User: The target is the SIS domain of Escherichia coli glutamine--fructose-6-phosphate aminotransferase: ADELLSKVEHIQILACGTSYNSGMVSRYWFESLAGIPCDVEIASEFRYRKSAVRRNSLMITLSQSGETADTLAGLRLSKELGYLGSLAICNVPGSSLVRESDLALMTNAGTEIGVASTKAFTTQLTVLLMLVAKLSRLKGL

The starting nanobody is: QLQLVESGGGLVQAGGSMRLSCAASRNIADYDVGWHRQAPGKQRELVAKIYDGGTYYADSVKGRFTISRDNTKNTVYLQMNSLKVEDTAVYYCAAFDPPAIDLYWGQGTQVTVSS

Folding the sequences together gives this model.
């Protein structure tokens, strides 16, 4: 049995750049397929606002490198704010986000070259959908 | 289906050492395994984690605690040295299987560090 994931009642996603877009797409899925409210926030803005942490909220960080400074700072701050737990979704095993999060899921998108992020976007969406499906099953849907 | 049983907790004087064990009912070699602790009135916090090719330690325990695993015994250990009163907590073992997105917790073991 999964005492953390089965307790999730809200999702807070932190991300920057194209990962923010993946988060915004997944928000629709969390809400419509798993019945779980989801907020997506740019990581730099999360650090500087007074936030109301929702009950049983899971902190999800989305990053390609796992070393995005604002996202990592947001994760570290969240550990003082009463989140149910933390989950990193990231392409780099052993990165700071992966190491410091309670849980980690790897996108395995390979190394990005140049400015194109299409593989990162697609693989992030795949992992997010797998997570939505898991949470939906835990809720009996 | 996966059961985790922590053992090794108890009372210890500050400065002392203690080893916790987390025995799994089946093979967990491919799992990410972490030790979490929850002190009275505090949130549960990740203390140490062992994963594919590496380990992680919270700053509060770095240099004093060591996580290790023995896959032949399906057991993960937390060696705790130079214990402080602030280390007093219930310690929980958690095992996470990323492909299945399955997370399992043990029942916890109490560690009490007296001054």
């Amino acid at each position: 049995a999964d005492e953390l994931l089965s307790k999730v009642e809200h999702i807070q996603i932190l991300a920057c750049g194209t990962s923010y877009n993946s988060g915004m797409v997944s928000r629709y899925w969390f809400e419509s397929l798993a019945g779980i409210p989801c907020d997506v926030e740019i990581a730099s803005e999360f650090r500087y606002r007074k936030s109301a942490v929702r009950r049983n909220s899971l902190m999800i960080t989305l990053s390609q490198s796992g070393e995005t400074a604002d996202t990592l700072a947001g994760l570290r701050l969240s550990k003082e704010l009463g989140y149910l737990g933390s989950l990193a979704i990231c392409n780099v095993p052993g990165s700071s986000l992966v190491r410091e999060s309670d849980l980690a899921l790897m996108t395995n998108a390979g190394t990005e070259i140049g400015v194109a992020s299409t593989k990162a976007f697609t693989t992030q969406l795949t992992v997010l959908l797998m997570l939505v499906a898991k949470l939906s099953r835990l809720k009996g849907l | 289906q996966l059961q985790l049983v922590e053992s090794g907790g108890g009372l210890v004087q500050a400065g002392g050492s203690m080893r916790l064990s987390c025995a799994a009912s089946r093979n967990i070699a491919d799992y990410d395994v972490g030790w979490h602790r929850q002190a009275p009135g505090k949130q549960r916090e990740l203390v140490a984690k062992i994963y594919d090719g590496g380990t992680y330690y919270a700053d509060s325990v770095k240099g004093r605690f060591t996580i290790s695993r023995d896959n032949t015994k399906n057991t993960v250990y937390l060696q705790m040295n130079s214990l402080k009163v602030e280390d007093t907590a219930v310690y929980y073992c958690a095992a996470f299987d990323p492909p299945a997105i399955d997370l399992y917790w043990g029942q916890g073991t109490q560690v009490t560090v007296s001054s």

Where do they meet?

Reply: The nanobody covers a patch of helix, strand and loop. In CDR2, its K49 hydrogen-bonds to the backbone of target V98, R99 and S101, while its Y51 and Y56 rest against target R99. In CDR3, its F96, I101 and L103 share a hydrophobic surface including target L4, L103, L105, M130 and L131, and its D102 forms a salt bridge with target K134.

Numbering is sequential along each chain. All structures and binding effects here are computed, not measured.

User: What is your verdict on D30N: a help, a hindrance, or neither?

Reply: A predicted help, so it becomes the baseline. This CDR1 position has no steady target contact before or after, though binder W105 now leans on target D2. Removing a negative charge may suit a site with several acidic residues, but that is an inference.

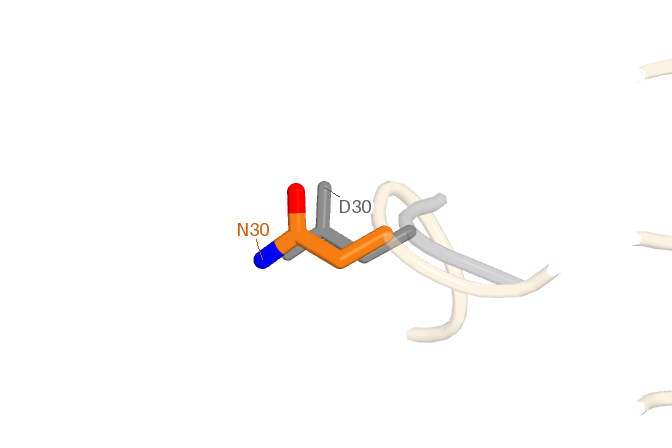
D30N is shown with the old side chain gray and the new one orange; target residues, blue in close-ups, are too distant to appear. Each close-up shows one of several predicted models, with close polar atoms joined by dashes; a bond that most other predictions lack is treated as absent in the text.

User: Do D32H, Y56H, F96T and A100E together make it bind better?

Reply: No, predicted binding is far worse, and the baseline stays. Binder Y56 lay against target R99 and E100, and binder F96 against target L103 and L105, while the other two only grazed the surface. The new design has no reliable placement. Losing those large aromatic side chains is a plausible cause, but no single change can be blamed.

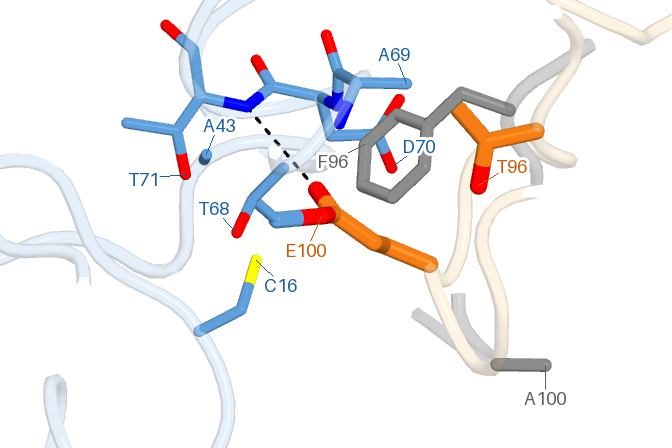
A100E and F96T are shown with target C16, A43 and T68 to T71, the baseline overlaid on the new pose.

User: Does P99S leave binding unchanged?

Reply: Yes, about unchanged in the prediction, so it is not kept. Proline and serine at this CDR3 position both merely brush target M130. Binder Y51 picks up contact with target G94, without evident benefit.

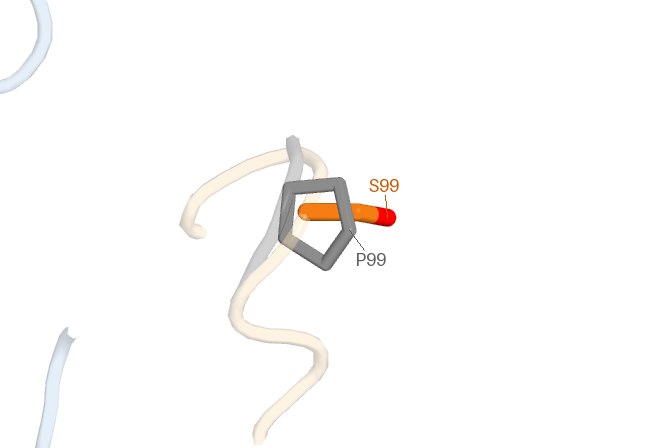
P99S is shown with no target residue near enough to draw.

User: Is Y51F an improvement over the baseline?

Reply: Yes, a slight predicted improvement, and it is carried forward. In the baseline, this CDR2 tyrosine rests on target R99. Phenylalanine keeps that contact and also reaches target G94. Without its hydroxyl, the ring may settle a little differently against the loop.

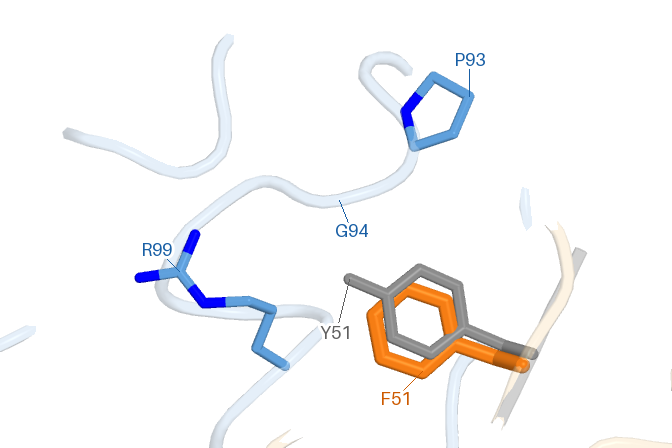
Y51F is shown beside target P93, G94 and R99.

User: Are F51Y, D52E, T55I and A100R together a help, a hindrance, or neither?

Reply: Neither, really, as modelled, so the baseline holds. The restored tyrosine hydrogen-bonds to the backbone of target P93 and trades target G94 for V98. Binder position 52 stays out of steady contact, I55 skims target R99, and R100 skims target K134 and R137. Meanwhile, binder L103 loses target L5, and binder W105 loses target D2 and L4. Gains and losses may cancel.

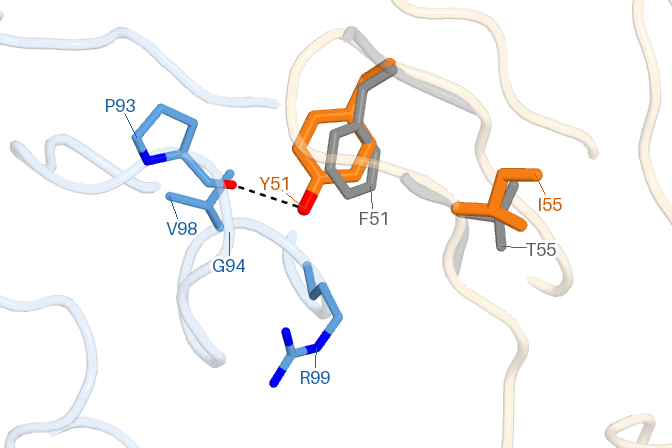
F51Y and T55I are shown with target P93, G94, V98 and R99.

User: Quick question: does D97N make it bind better?

Reply: No, it is predicted to bind far worse and is dropped. Binder D97 has no steady target contact, yet with asparagine the nanobody cannot be placed confidently. The contacts do not explain this. Perhaps the aspartate holds CDR3 in shape.

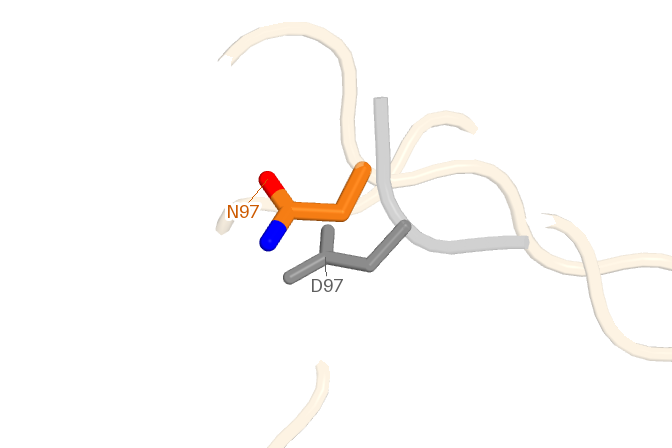
D97N is shown with no target residue in drawing range.

User: Does D52R leave binding unchanged?

Reply: Yes, computed binding is about the same, and the baseline stays. Neither side chain at this CDR2 position holds on to the target. Elsewhere, binder Q43 and R44 gain hydrogen bonds to the backbone of target K79 and L84, respectively, and binder F51 shifts from target G94 to V98. Extra hydrogen bonds need not make a better design.

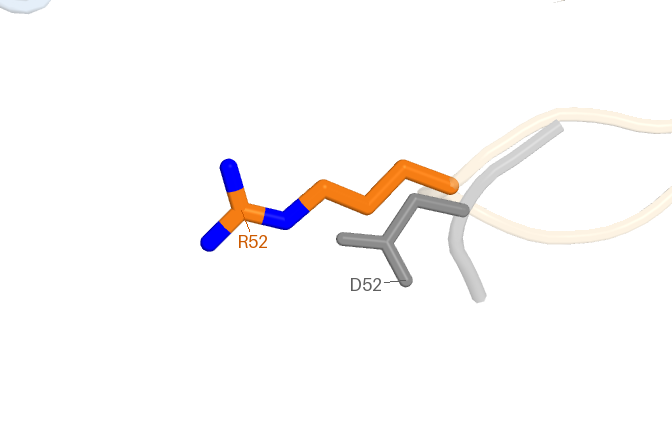
D52R is shown with no target residue close enough to include.

User: Is the design with Y31F, D52R, T55I and A100Y an improvement?

Reply: No, it is predicted to be on par and is set aside. Binder positions 31 and 52 remain without steady contact, and Y100, like alanine, only grazes target K134. The backbone of binder I55 gains a hydrogen bond to target R99, while binder K49 loses its own to that residue. Binder F51 moves from target G94 to V98, and binder W105 leaves target D2.

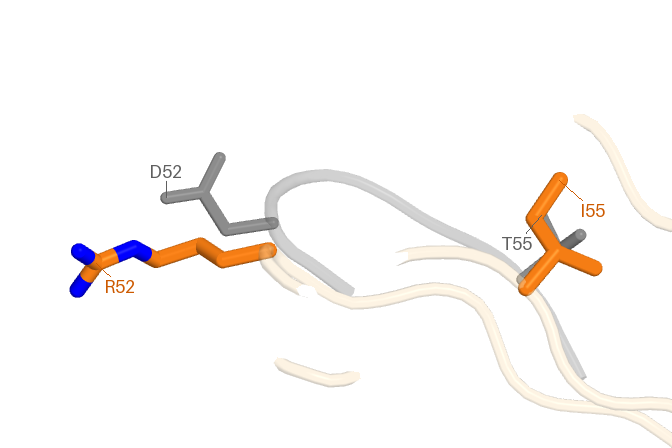
T55I and D52R are shown with no target residue near enough to draw.

User: What is your verdict on D32Y?

Reply: A large predicted hindrance, so it is not kept. The CDR1 aspartate hardly reaches target A104, whereas tyrosine presses against it. Binder L103 gains a backbone hydrogen bond to target D2 and binder Y104 meets target A1, but binder F51, L103 and W105 lose their packing against target G94, L5 and D2, respectively. Binder D102 also ends up near the like-charged target D2. The bulky ring may push the interface out of register.

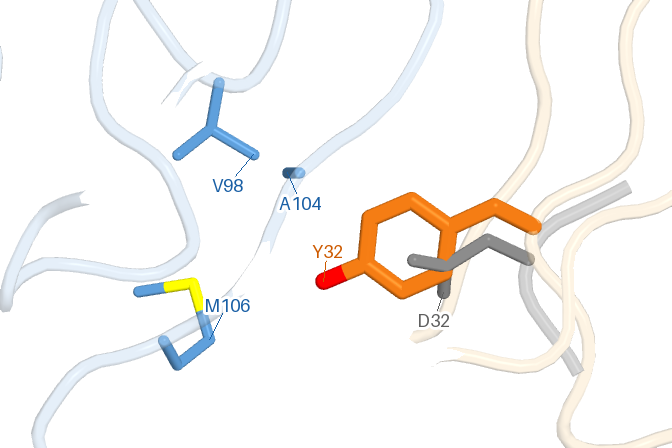
D32Y is shown with target V98, A104 and M106.

User: Do T55W, P98I, I101E and L103Y make it bind better?

Reply: No, modelled binding is far worse, and the baseline stands. Binder T55 and P98 were marginal contacts, but I101 nestled among target L105, M130, L131 and K134, and binder L103 against target L4, L5 and L103. No dependable pose remains. Putting a charge into that hydrophobic patch is probably costly, though these changes are not separated.

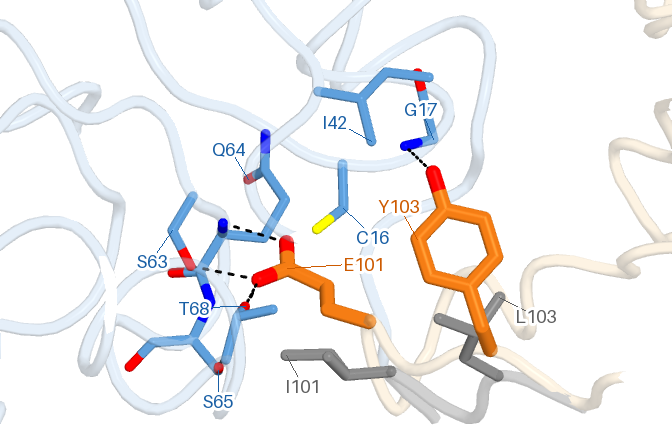
I101E and L103Y are shown with target C16, G17, I42, S63 to S65 and T68, the baseline overlaid on the new pose.

User: Do Y31F, D52R, T55I and A100R leave binding unchanged?

Reply: No, predicted binding goes up slightly, making this the baseline. Binder F31 and R52 make no steady contact, while I55 and R100 only brush target R99 and K134, like their predecessors. Binder F51 swaps target G94 for V98.

This differs from the earlier A100Y combination only at position 100, so arginine appears preferable to tyrosine here. However, A100R brought no net gain alongside F51Y, D52E and T55I, and its contacts offer no clear explanation.

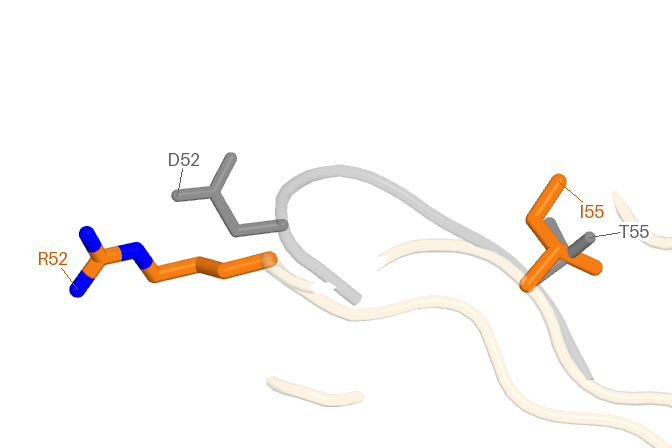
T55I and D52R are shown with no target residue in drawing range.

User: Is L103R an improvement over the baseline?

Reply: No, it is a large predicted step backward and is discarded. The binder's leucine sat against target L5 and L103, and with arginine there is no convincing placement. A long, charged side chain is probably a poor partner for those leucines.

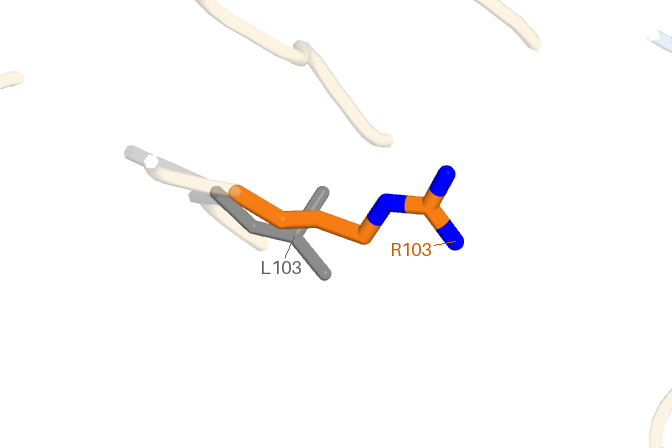
L103R is shown with the baseline overlaid on the new pose and no target residue close enough to draw.

User: Is F51Y alone a help, a hindrance, or neither?

Reply: Neither, by the prediction, so F51 stays. Both rings lie against target V98 and R99, and tyrosine adds a hydrogen bond to the backbone of target P93. Binder R44 and R52 also settle against target E3 and P93, and binder Y56 hydrogen-bonds to target K79. The hydroxyl's bond may only repay the cost of shedding water. Phenylalanine's earlier edge looks small and dependent on context.

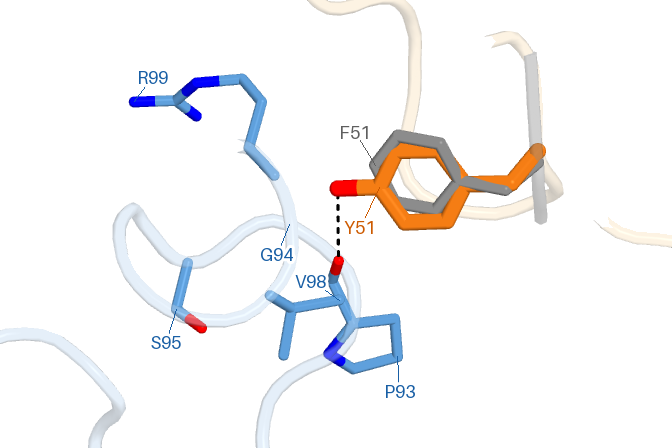
F51Y is shown with target P93, G94, S95, V98 and R99.

User: Do K49N, I55Q, D102Q and L103Y make it bind better?

Reply: No, it is expected to bind far worse, so none is kept. Binder I55 was peripheral, but K49 bonded to the backbone of target V98 and S101, binder D102 paired with target K134, and binder L103 touched target leucines. The new pose is uncertain. Asparagine may be too short, glutamine lacks the salt bridge's charge, and tyrosine may be too bulky, but their shares are unknown.

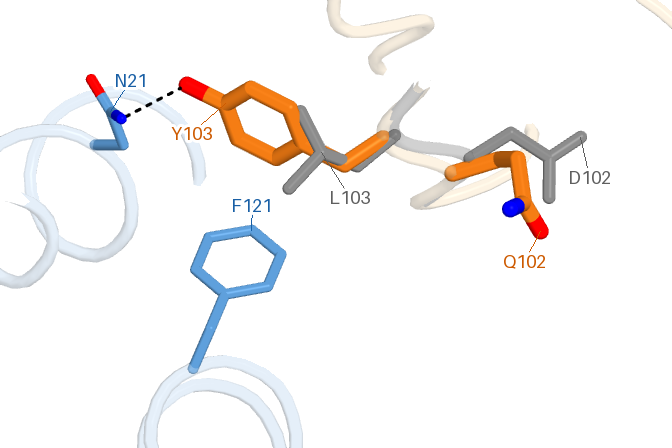
L103Y and D102Q are shown with target N21 and F121, the baseline overlaid on the new pose.

User: Do K49N, F96I, I101V and L103A leave binding unchanged?

Reply: No, computed binding drops sharply, and the baseline remains. The design gives up the lysine that reached the target backbone and shrinks the side chains covering target L5, L103, L105, M130 and L131. No trustworthy pose emerges. Size and shape may matter as well as hydrophobicity, although K49N could also account for the loss.

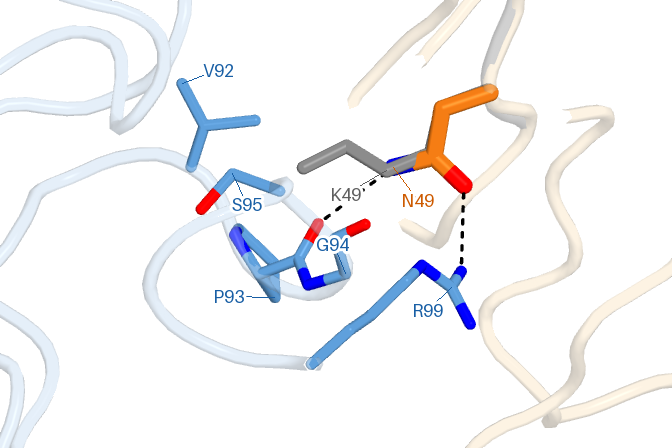
K49N is shown with target V92 to S95 and R99, the baseline overlaid on the new pose.

User: Which design is best overall?

Reply: The one carrying D30N, Y31F, Y51F, D52R, T55I and A100R, which has a confidently modelled interface and is predicted to bind far better than the start.

Its sequence is: QLQLVESGGGLVQAGGSMRLSCAASRNIANFDVGWHRQAPGKQRELVAKIFRGGIYYADSVKGRFTISRDNTKNTVYLQMNSLKVEDTAVYYCAAFDPPRIDLYWGQGTQVTVSS

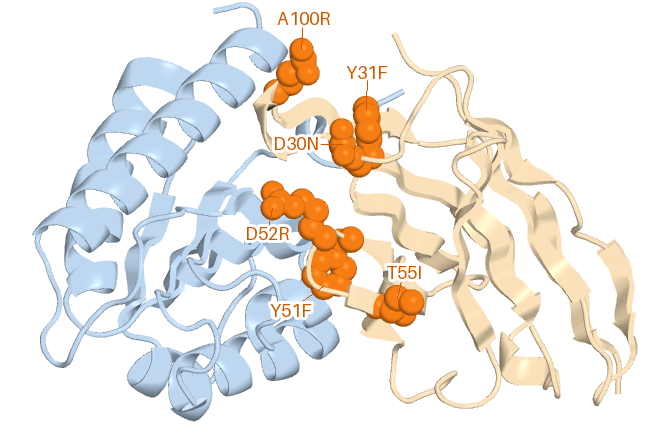
The final complex shows the target in pale blue and the binder in pale orange, with side chains that differ from the start as orange spheres.

User: What does this target want from a binder?

Reply: The predictions favor keeping hydrophobic F96, I101 and L103 in CDR3 against the target's leucine-rich patch, with acidic binder D102 facing target K134. In CDR2, they favor a long hydrogen-bond donor at 49 and aromatic rings at 51 and 56 around target R99. Much of this rests on contacts and grouped changes, since only positions 51 and 103 among these are varied alone. Binder framework residues H36, Q43, R44 and W105 complete the interface.

The predicted gains come mostly from the margins, where the kept changes make the binder less negative, although D52R alone does little. The predictions argue against arginine at binder 103, tyrosine at 32, asparagine in place of D97, and combinations that shrink or add charge to the hydrophobic CDR3 contacts.